Biochemist: The target is a bacterial anti-sigma factor antagonist.

Target sequence: MNVQERTYDDIVLIKLDIDRATIKDAEQLKKIFYAKIEQGFKKVIIDLSKVDFIDSTFLGVLVSALKRTINQGGDLKLVGLRQNVRAMFELTRLHRVFEVYTDNNSAINSFK

Starting minibinder: QKYITKAEAEAILKENGVPESYYKEQEKKAKEALIEAGVIDEDDDDAKGYTREEFLERVEKDIEEARKNGNLKELLAQ

Backbone model:
Amino acid sequence: MNVQERTYDDIVLIKLDIDRATIKDAEQLKKIFYAKIEQGFKKVIIDLSKVDFIDSTFLGVLVSALKRTINQGGDLKLVGLRQNVRAMFELTRLHRVFEVYTDNNSAINSFK
Amino acid sequence: QKYITKAEAEAILKENGVPESYYKEQEKKAKEALIEAGVIDEDDDDAKGYTREEFLERVEKDIEEARKNGNLKELLAQ
């Protein structure tokens, strides 16, 4: 799974450079996310702007990651939900539990 | 934050060629994962959408109960 990571002060942005996010990608994202939590990051942005498809396993990883960041006193926010991905979030009722932004700057500024 | 209806989400998936059997299965699996994670109960109303406030309240409650019972590490691993 191709991933781009950037930091903005105490915020980590993880961009998924993949078209389809499935069970194997979910496992890799989980490992990357937990490594960032261990490094002390509490403010996480997952950029899904290149992702055209996700499954329920990947959604489950995102929910678990959100719970972990909330427990650490932070939050996990999403950027760039494309049409099919947004539909999957709405179908599973998860779109309402995440803060979703159209661009990275908006998500970064939301942590202010 | 603007929301679309479940019917609108299904229409989008159908328009983009996602089979109904597939996204119905994904919806079921997602609900099961949320129940397993302790975020919702089995008897929660499926027609009712979760608000962010309701979700956060449930997470805080589960963390507090896990802290009291010493299960916090296990809760977060799900």

Structural biologist: The structures and the changes in binding are all computed predictions, not measurements.

Biochemist: The first candidate is N16Y+L34M. The binder's Asn16 hydrogen-bonds to target Asn84, and its Leu34 rests against target Val63 and Leu94. What happens?

Structural biologist: Predicted binding is about the same, so the starting design remains the current lead. Tyr16 touches Asn84 without the hydrogen bond, and Met34 keeps the leucine's partners, suggesting some tolerance at both positions.

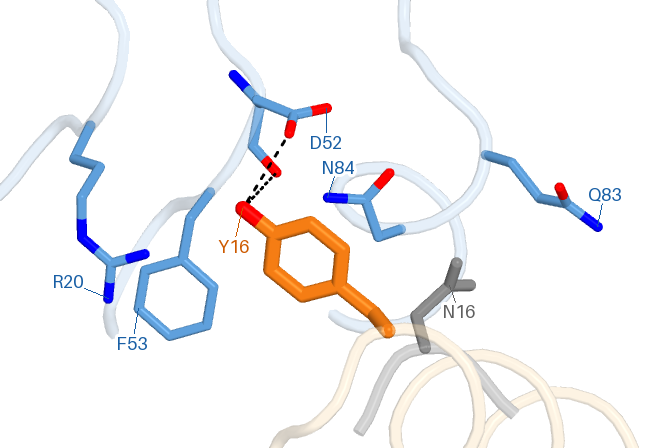
N16Y near target Gln83 and Asn84, with the old side chain in gray, the new one in orange and target residues in blue. Only one of the repeated predictions is pictured each time, with dashes for its possible hydrogen bonds; the text counts only contacts that most of the models share.

Biochemist: What about A37D, in helix 2? The alanine's backbone hydrogen-bonds to target Lys67.

Structural biologist: The predicted effect is neutral, and the edit is dropped. Asp37 only grazes target Ser64 and Lys67, forming no salt bridge despite the nearby positive charge.

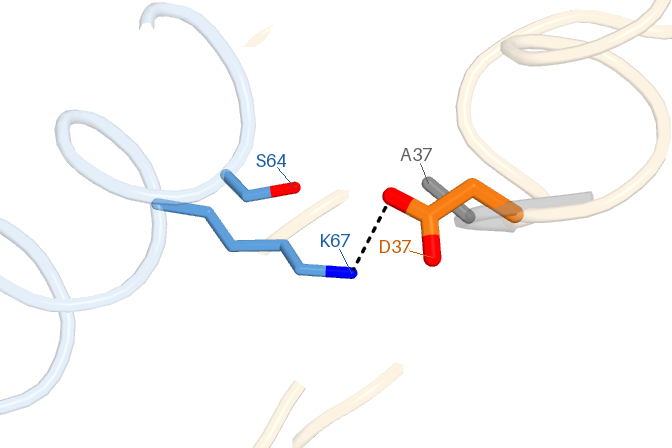
A37D beside target Ser64 and Lys67.

Biochemist: R52K changes a helix 3 arginine that forms salt bridges with target Asp75 and Glu99 and hydrogen-bonds to the target backbone at Arg96 and Val97.

Structural biologist: This candidate is predicted to bind more weakly and is set aside. It has no reliable placement on the target. Lysine keeps the charge, so arginine's reach and branched hydrogen-bonding group probably matter.

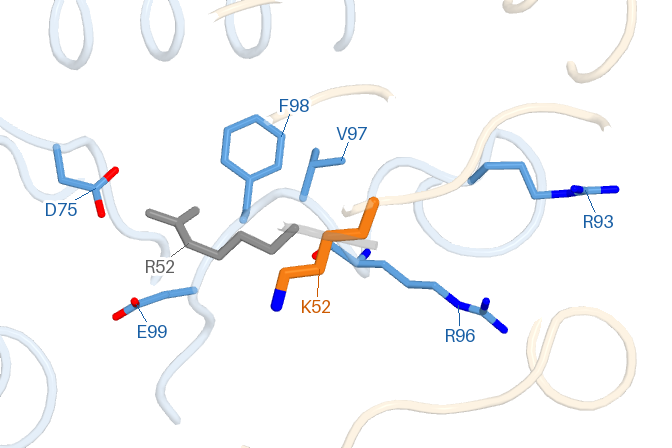
R52K laid onto the earlier design's pose, near target Asp75, Val97 and Glu99.

Biochemist: In K29M+D46E, the lysine only brushes target Ser56, while the loop aspartate hydrogen-bonds through its backbone to target Arg93.

Structural biologist: Predicted binding is unchanged, so neither edit stays. Met29 remains peripheral, and Glu46 keeps the backbone bond, which plausibly depends little on the side chain.

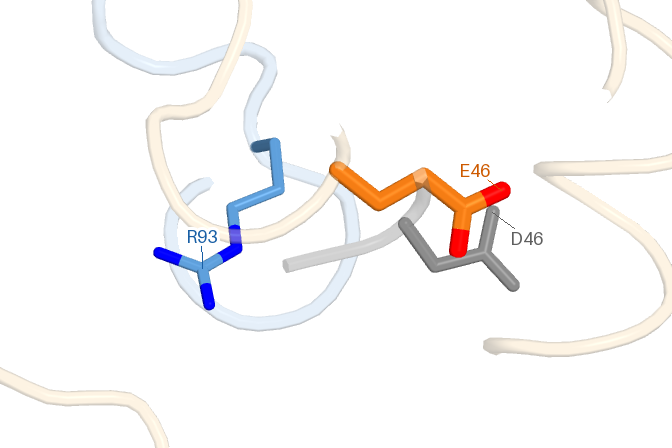
D46E next to target Arg93.

Biochemist: How does K6I+V59Y fare? Binder Lys6 touches target Leu91 near the like-charged Arg93, and binder Val59 lies against target Lys67 and Ile70.

Structural biologist: Predicted binding is weaker, and the pair is discarded. No dependable bound arrangement emerges. Tyrosine may crowd helix 3 against the target, but either edit could be responsible.

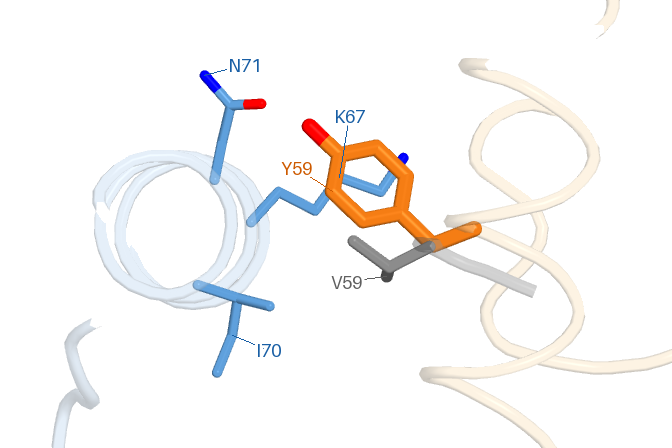
V59Y with target Lys67, Ile70 and Asn71.

Biochemist: Y3K replaces a tyrosine in the opening loop that leans on target Arg96.

Structural biologist: There is little predicted change, and the tyrosine stays. Lys3 puts a positive charge near Arg96, but a flexible, solvent-exposed side chain might soften the repulsion.

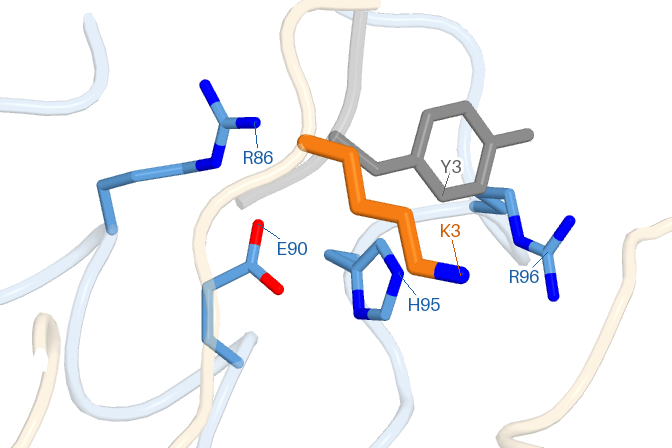
Y3K near target His95 and Arg96.

Biochemist: And L76F+A77L, in helix 4? The leucine contacts target Arg68 and Asn71, while the alanine hardly reaches target Lys30 and Tyr34.

Structural biologist: Predicted binding holds level, so the current lead stands. Phe76 adds target Lys67 to its partners, and Leu77 merely skims Lys30. Extra hydrophobic bulk seems to offer little at this polar edge.

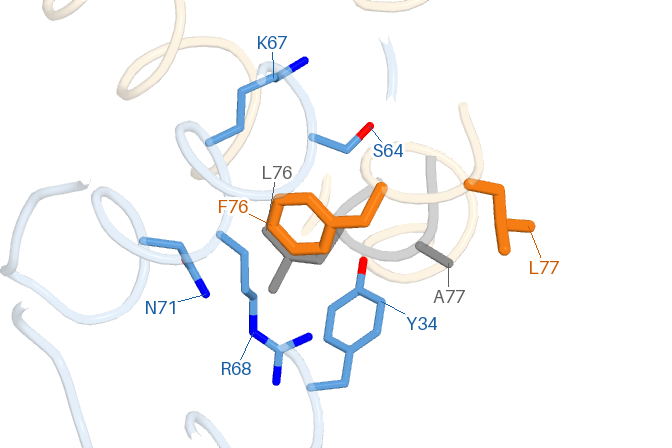
L76F+A77L with target Tyr34, Lys67, Arg68 and Asn71.

Biochemist: I63R changes a helix 3 isoleucine that sits against target Asn71.

Structural biologist: This candidate is predicted to bind more tightly and becomes the current lead. Arg63 only grazes target Ile70 and Asn71, and some contacts elsewhere disappear, so the contacts don't explain the gain.

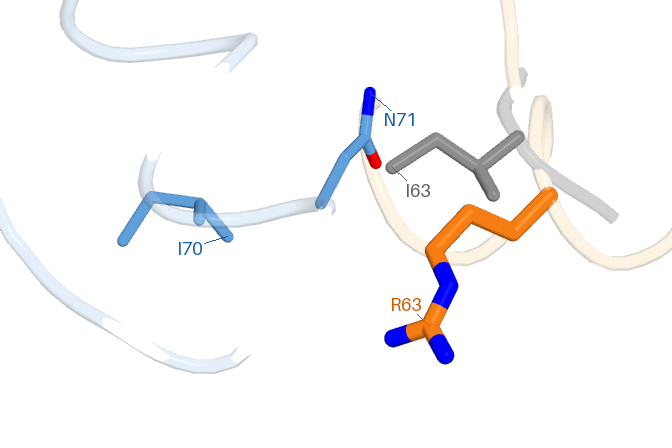
I63R beside target Ile70 and Asn71.

Biochemist: On that background comes L75Y, where the helix 4 leucine scarcely meets target Asn71.

Structural biologist: Predicted binding is stronger, and the edit is kept. Tyr75 lies against target Lys67 and Asn71 and hydrogen-bonds to the latter, while binder Gln78 gains a backbone bond to target Arg68. A longer side chain with a polar tip probably suits this surface.

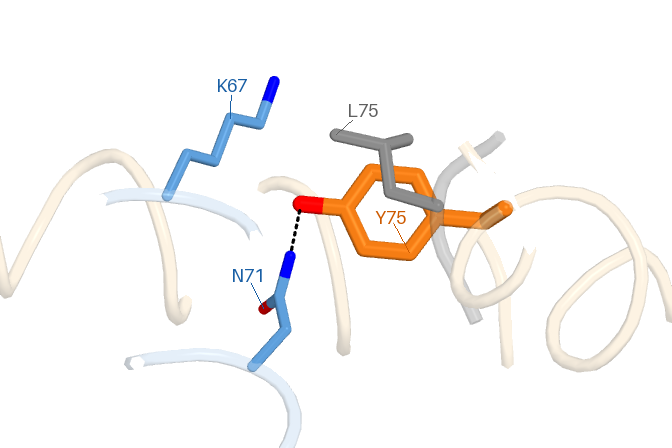
L75Y with target Lys67 and Asn71.

Biochemist: What of F55I+V59E, in helix 3? The phenylalanine contacts target Leu66, Lys67 and Val97, and the valine meets target Lys67 and Ile70.

Structural biologist: Predicted binding is greatly reduced, so both are dropped. The binder cannot be placed with confidence. Losing the ring and putting a charge beside Ile70 could each disrupt hydrophobic packing, and this pair doesn't separate the two.

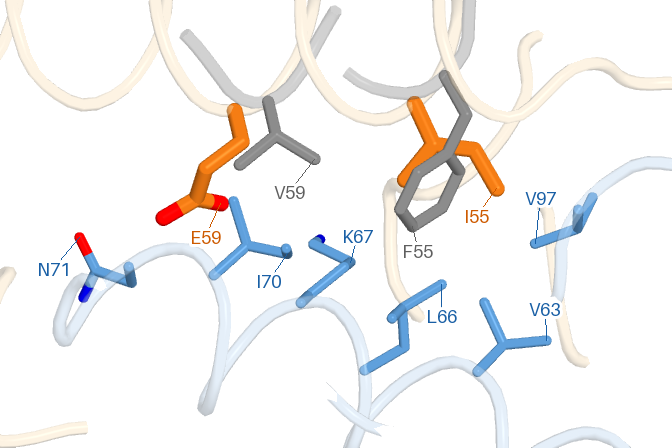
F55I+V59E among target Leu66, Lys67, Ile70 and Val97.

Biochemist: A30V+V59L changes that same valine, along with a helix 2 alanine that touches target Thr92.

Structural biologist: The predicted effect is positive, and both edits join the current lead. Binder Val30 reaches target Ser56 and Leu59 as well as Thr92, while the binder's own Leu59 still meets target Lys67 and Ile70. Slightly larger nonpolar groups may fill space better, though neither edit can take sole credit.

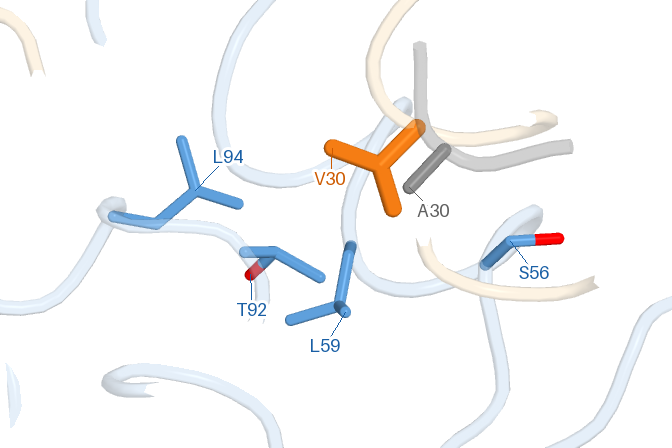
A30V among target Ser56, Leu59, Thr92 and Leu94.

Biochemist: Next is R63Y. In the current lead, binder Arg63 now rests on target Asn71 and hydrogen-bonds to it.

Structural biologist: Predicted binding is reduced, so arginine stays. Tyr63 makes only glancing contact with Asn71, and the missing hydrogen bond may be the cost.

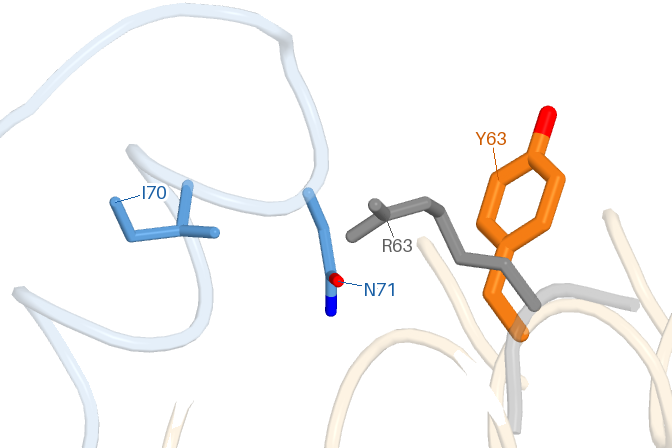
R63Y near target Ile70 and Asn71.

Biochemist: L13F alters a helix 1 leucine lying on target Ala87 and Met88.

Structural biologist: Predicted binding is much the same, and the edit is left out. Phe13 also reaches target Leu91, but binder Lys2, Asn16 and Glu27 lose contacts, perhaps cancelling any benefit.

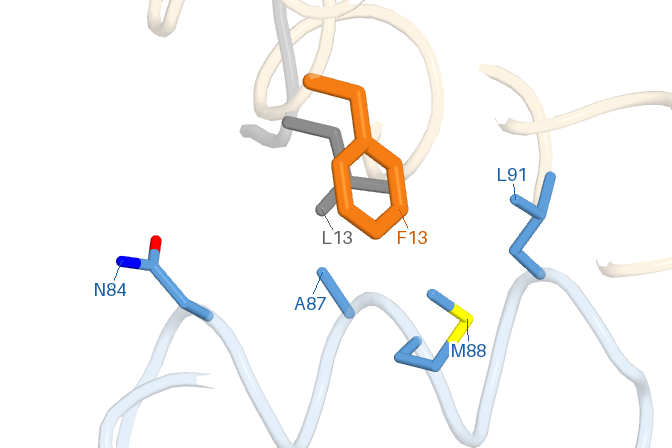
L13F with target Ala87, Met88 and Leu91.

Biochemist: What does R63L do in place of the arginine bonded to target Asn71?

Structural biologist: The predicted effect is negative, and the current lead is retained. Leu63 has no consistent target contact, probably because it is shorter and its side chain cannot hydrogen-bond.

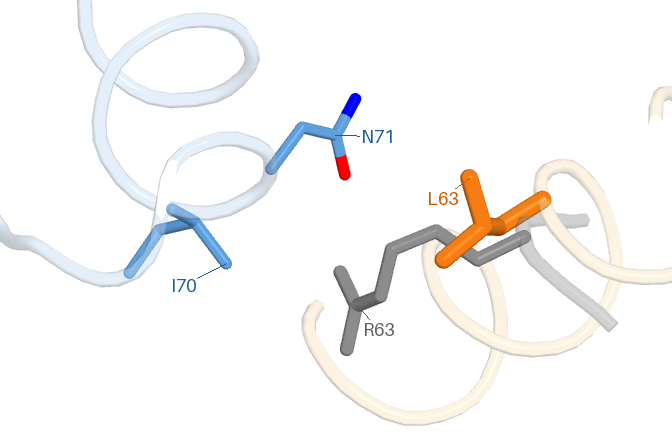
R63L alongside target Ile70 and Asn71.

Biochemist: E27F replaces a helix 2 glutamate that rests against target Leu91.

Structural biologist: This candidate is predicted to bind much more weakly and is rejected. Phe27 keeps Leu91 and adds target Thr92, so the contacts leave the loss unexplained. A rigid, nonpolar ring may be ill suited to this spot.

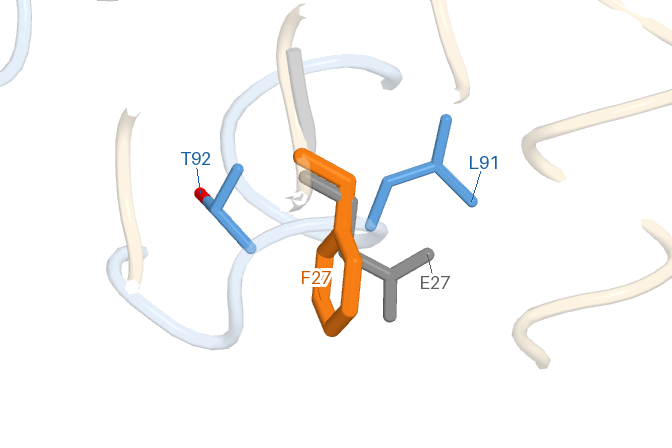
E27F beside target Leu91 and Thr92.

Biochemist: And E27R, replacing the same glutamate on target Leu91?

Structural biologist: Predicted binding is improved, making this the current lead. Arg27 lies along target Thr92 and Arg93, despite the latter's like charge. Elsewhere, binder Gln1 gains target Thr102, and binder Ile4 gains target Arg86 and Ala87. A long, flexible polar chain may fit better here, or the benefit may come from those distant adjustments.

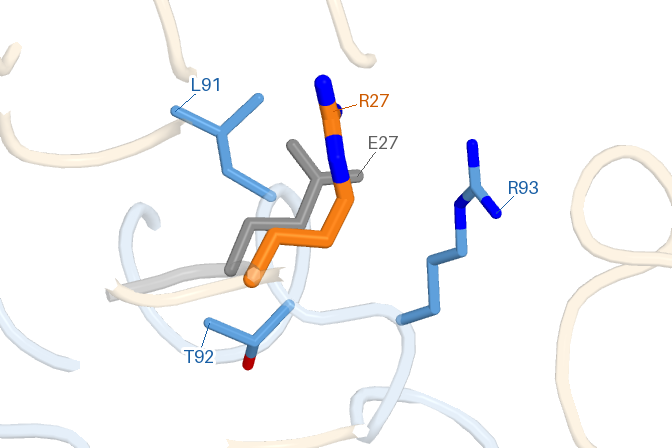
E27R with target Leu91, Thr92 and Arg93.

Biochemist: R63V puts valine where the binder's arginine still hydrogen-bonds to target Asn71.

Structural biologist: Predicted binding is far weaker, so the edit is dropped. The valine hardly reaches Asn71, and binder Tyr75 also loses its packing and hydrogen bond there. Arg63 may help hold that whole polar cluster together.

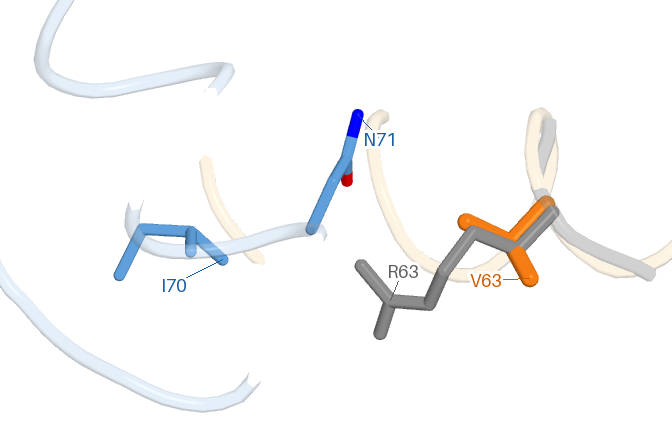
R63V next to target Ile70 and Asn71.

Biochemist: What about F55T alone? The ring sits against target Val63, Leu66, Lys67 and Val97.

Structural biologist: The predicted effect is strongly negative, and phenylalanine stays. Thr55 only brushes Val97. A small polar residue apparently cannot fill this largely hydrophobic patch, which suggests that losing the ring also contributes to the F55I+V59E result.

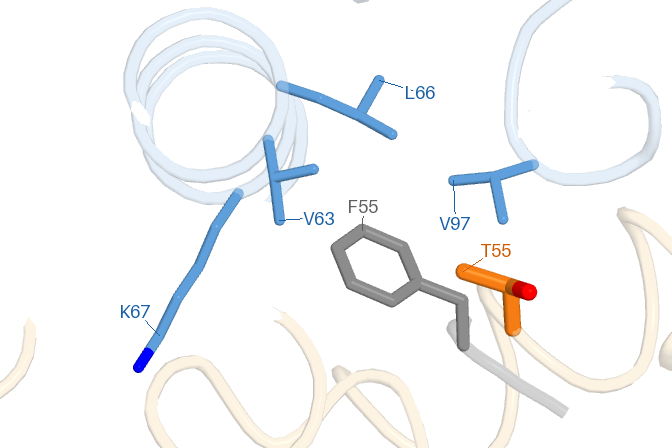
F55T among target Val63, Leu66, Lys67 and Val97.

Biochemist: Y22F removes the hydroxyl from a helix 2 tyrosine touching target Phe53 and Met88.

Structural biologist: Predicted binding is essentially unchanged, and the edit isn't adopted. Phe22 keeps both partners, so the ring probably matters more than the hydroxyl.

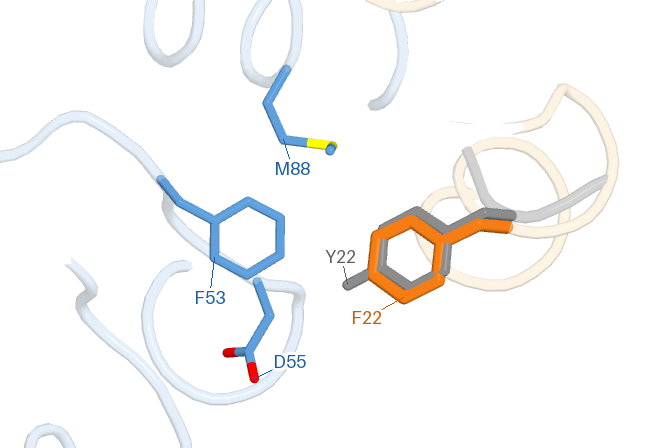
Y22F near target Phe53, Asp55 and Met88.

Biochemist: Which design comes out best overall?

Structural biologist: The one carrying E27R+A30V+V59L+I63R+L75Y. It is predicted to bind far more tightly than the starting design, and its interface is modelled with confidence.

Final sequence: QKYITKAEAEAILKENGVPESYYKEQRKKVKEALIEAGVIDEDDDDAKGYTREEFLERLEKDREEARKNGNLKEYLAQ

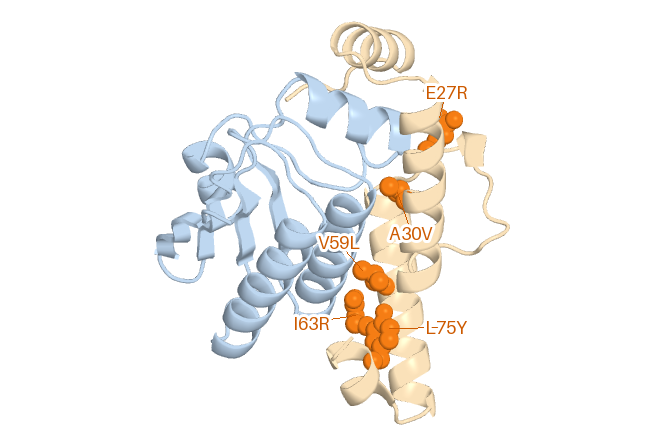
The whole final complex, with the target in pale blue, the binder in pale orange and side chains that differ from the start as orange spheres.

Biochemist: So what does this target want from a binder?

Structural biologist: The predictions favor a hydrophobic center with long polar side chains around it. At the center, binder Phe55 covers target Val63, Leu66 and Val97, supported by binder Val30 and Leu59, which are favored as a pair. Nonpolar residues at binder positions 13 and 34 and a ring at 22 extend the packing, with some freedom of choice.

Around that center, they favor binder Arg52 for target Asp75 and Glu99, binder Arg63 and Tyr75 for target Asn71, and binder Arg27 beside target Thr92 and Arg93. Reach and hydrogen bonding seem to be better guides there than charge alone.

In the binder, the predictions argue against threonine at 55, lysine at 52, phenylalanine at 27, and aliphatic residues or tyrosine at 63. Tyrosine and glutamate at 59 are suspect, though each appears only alongside another edit. Adding bulk at 13, 76 or 77 brings no predicted gain, even where it makes new contact with the target.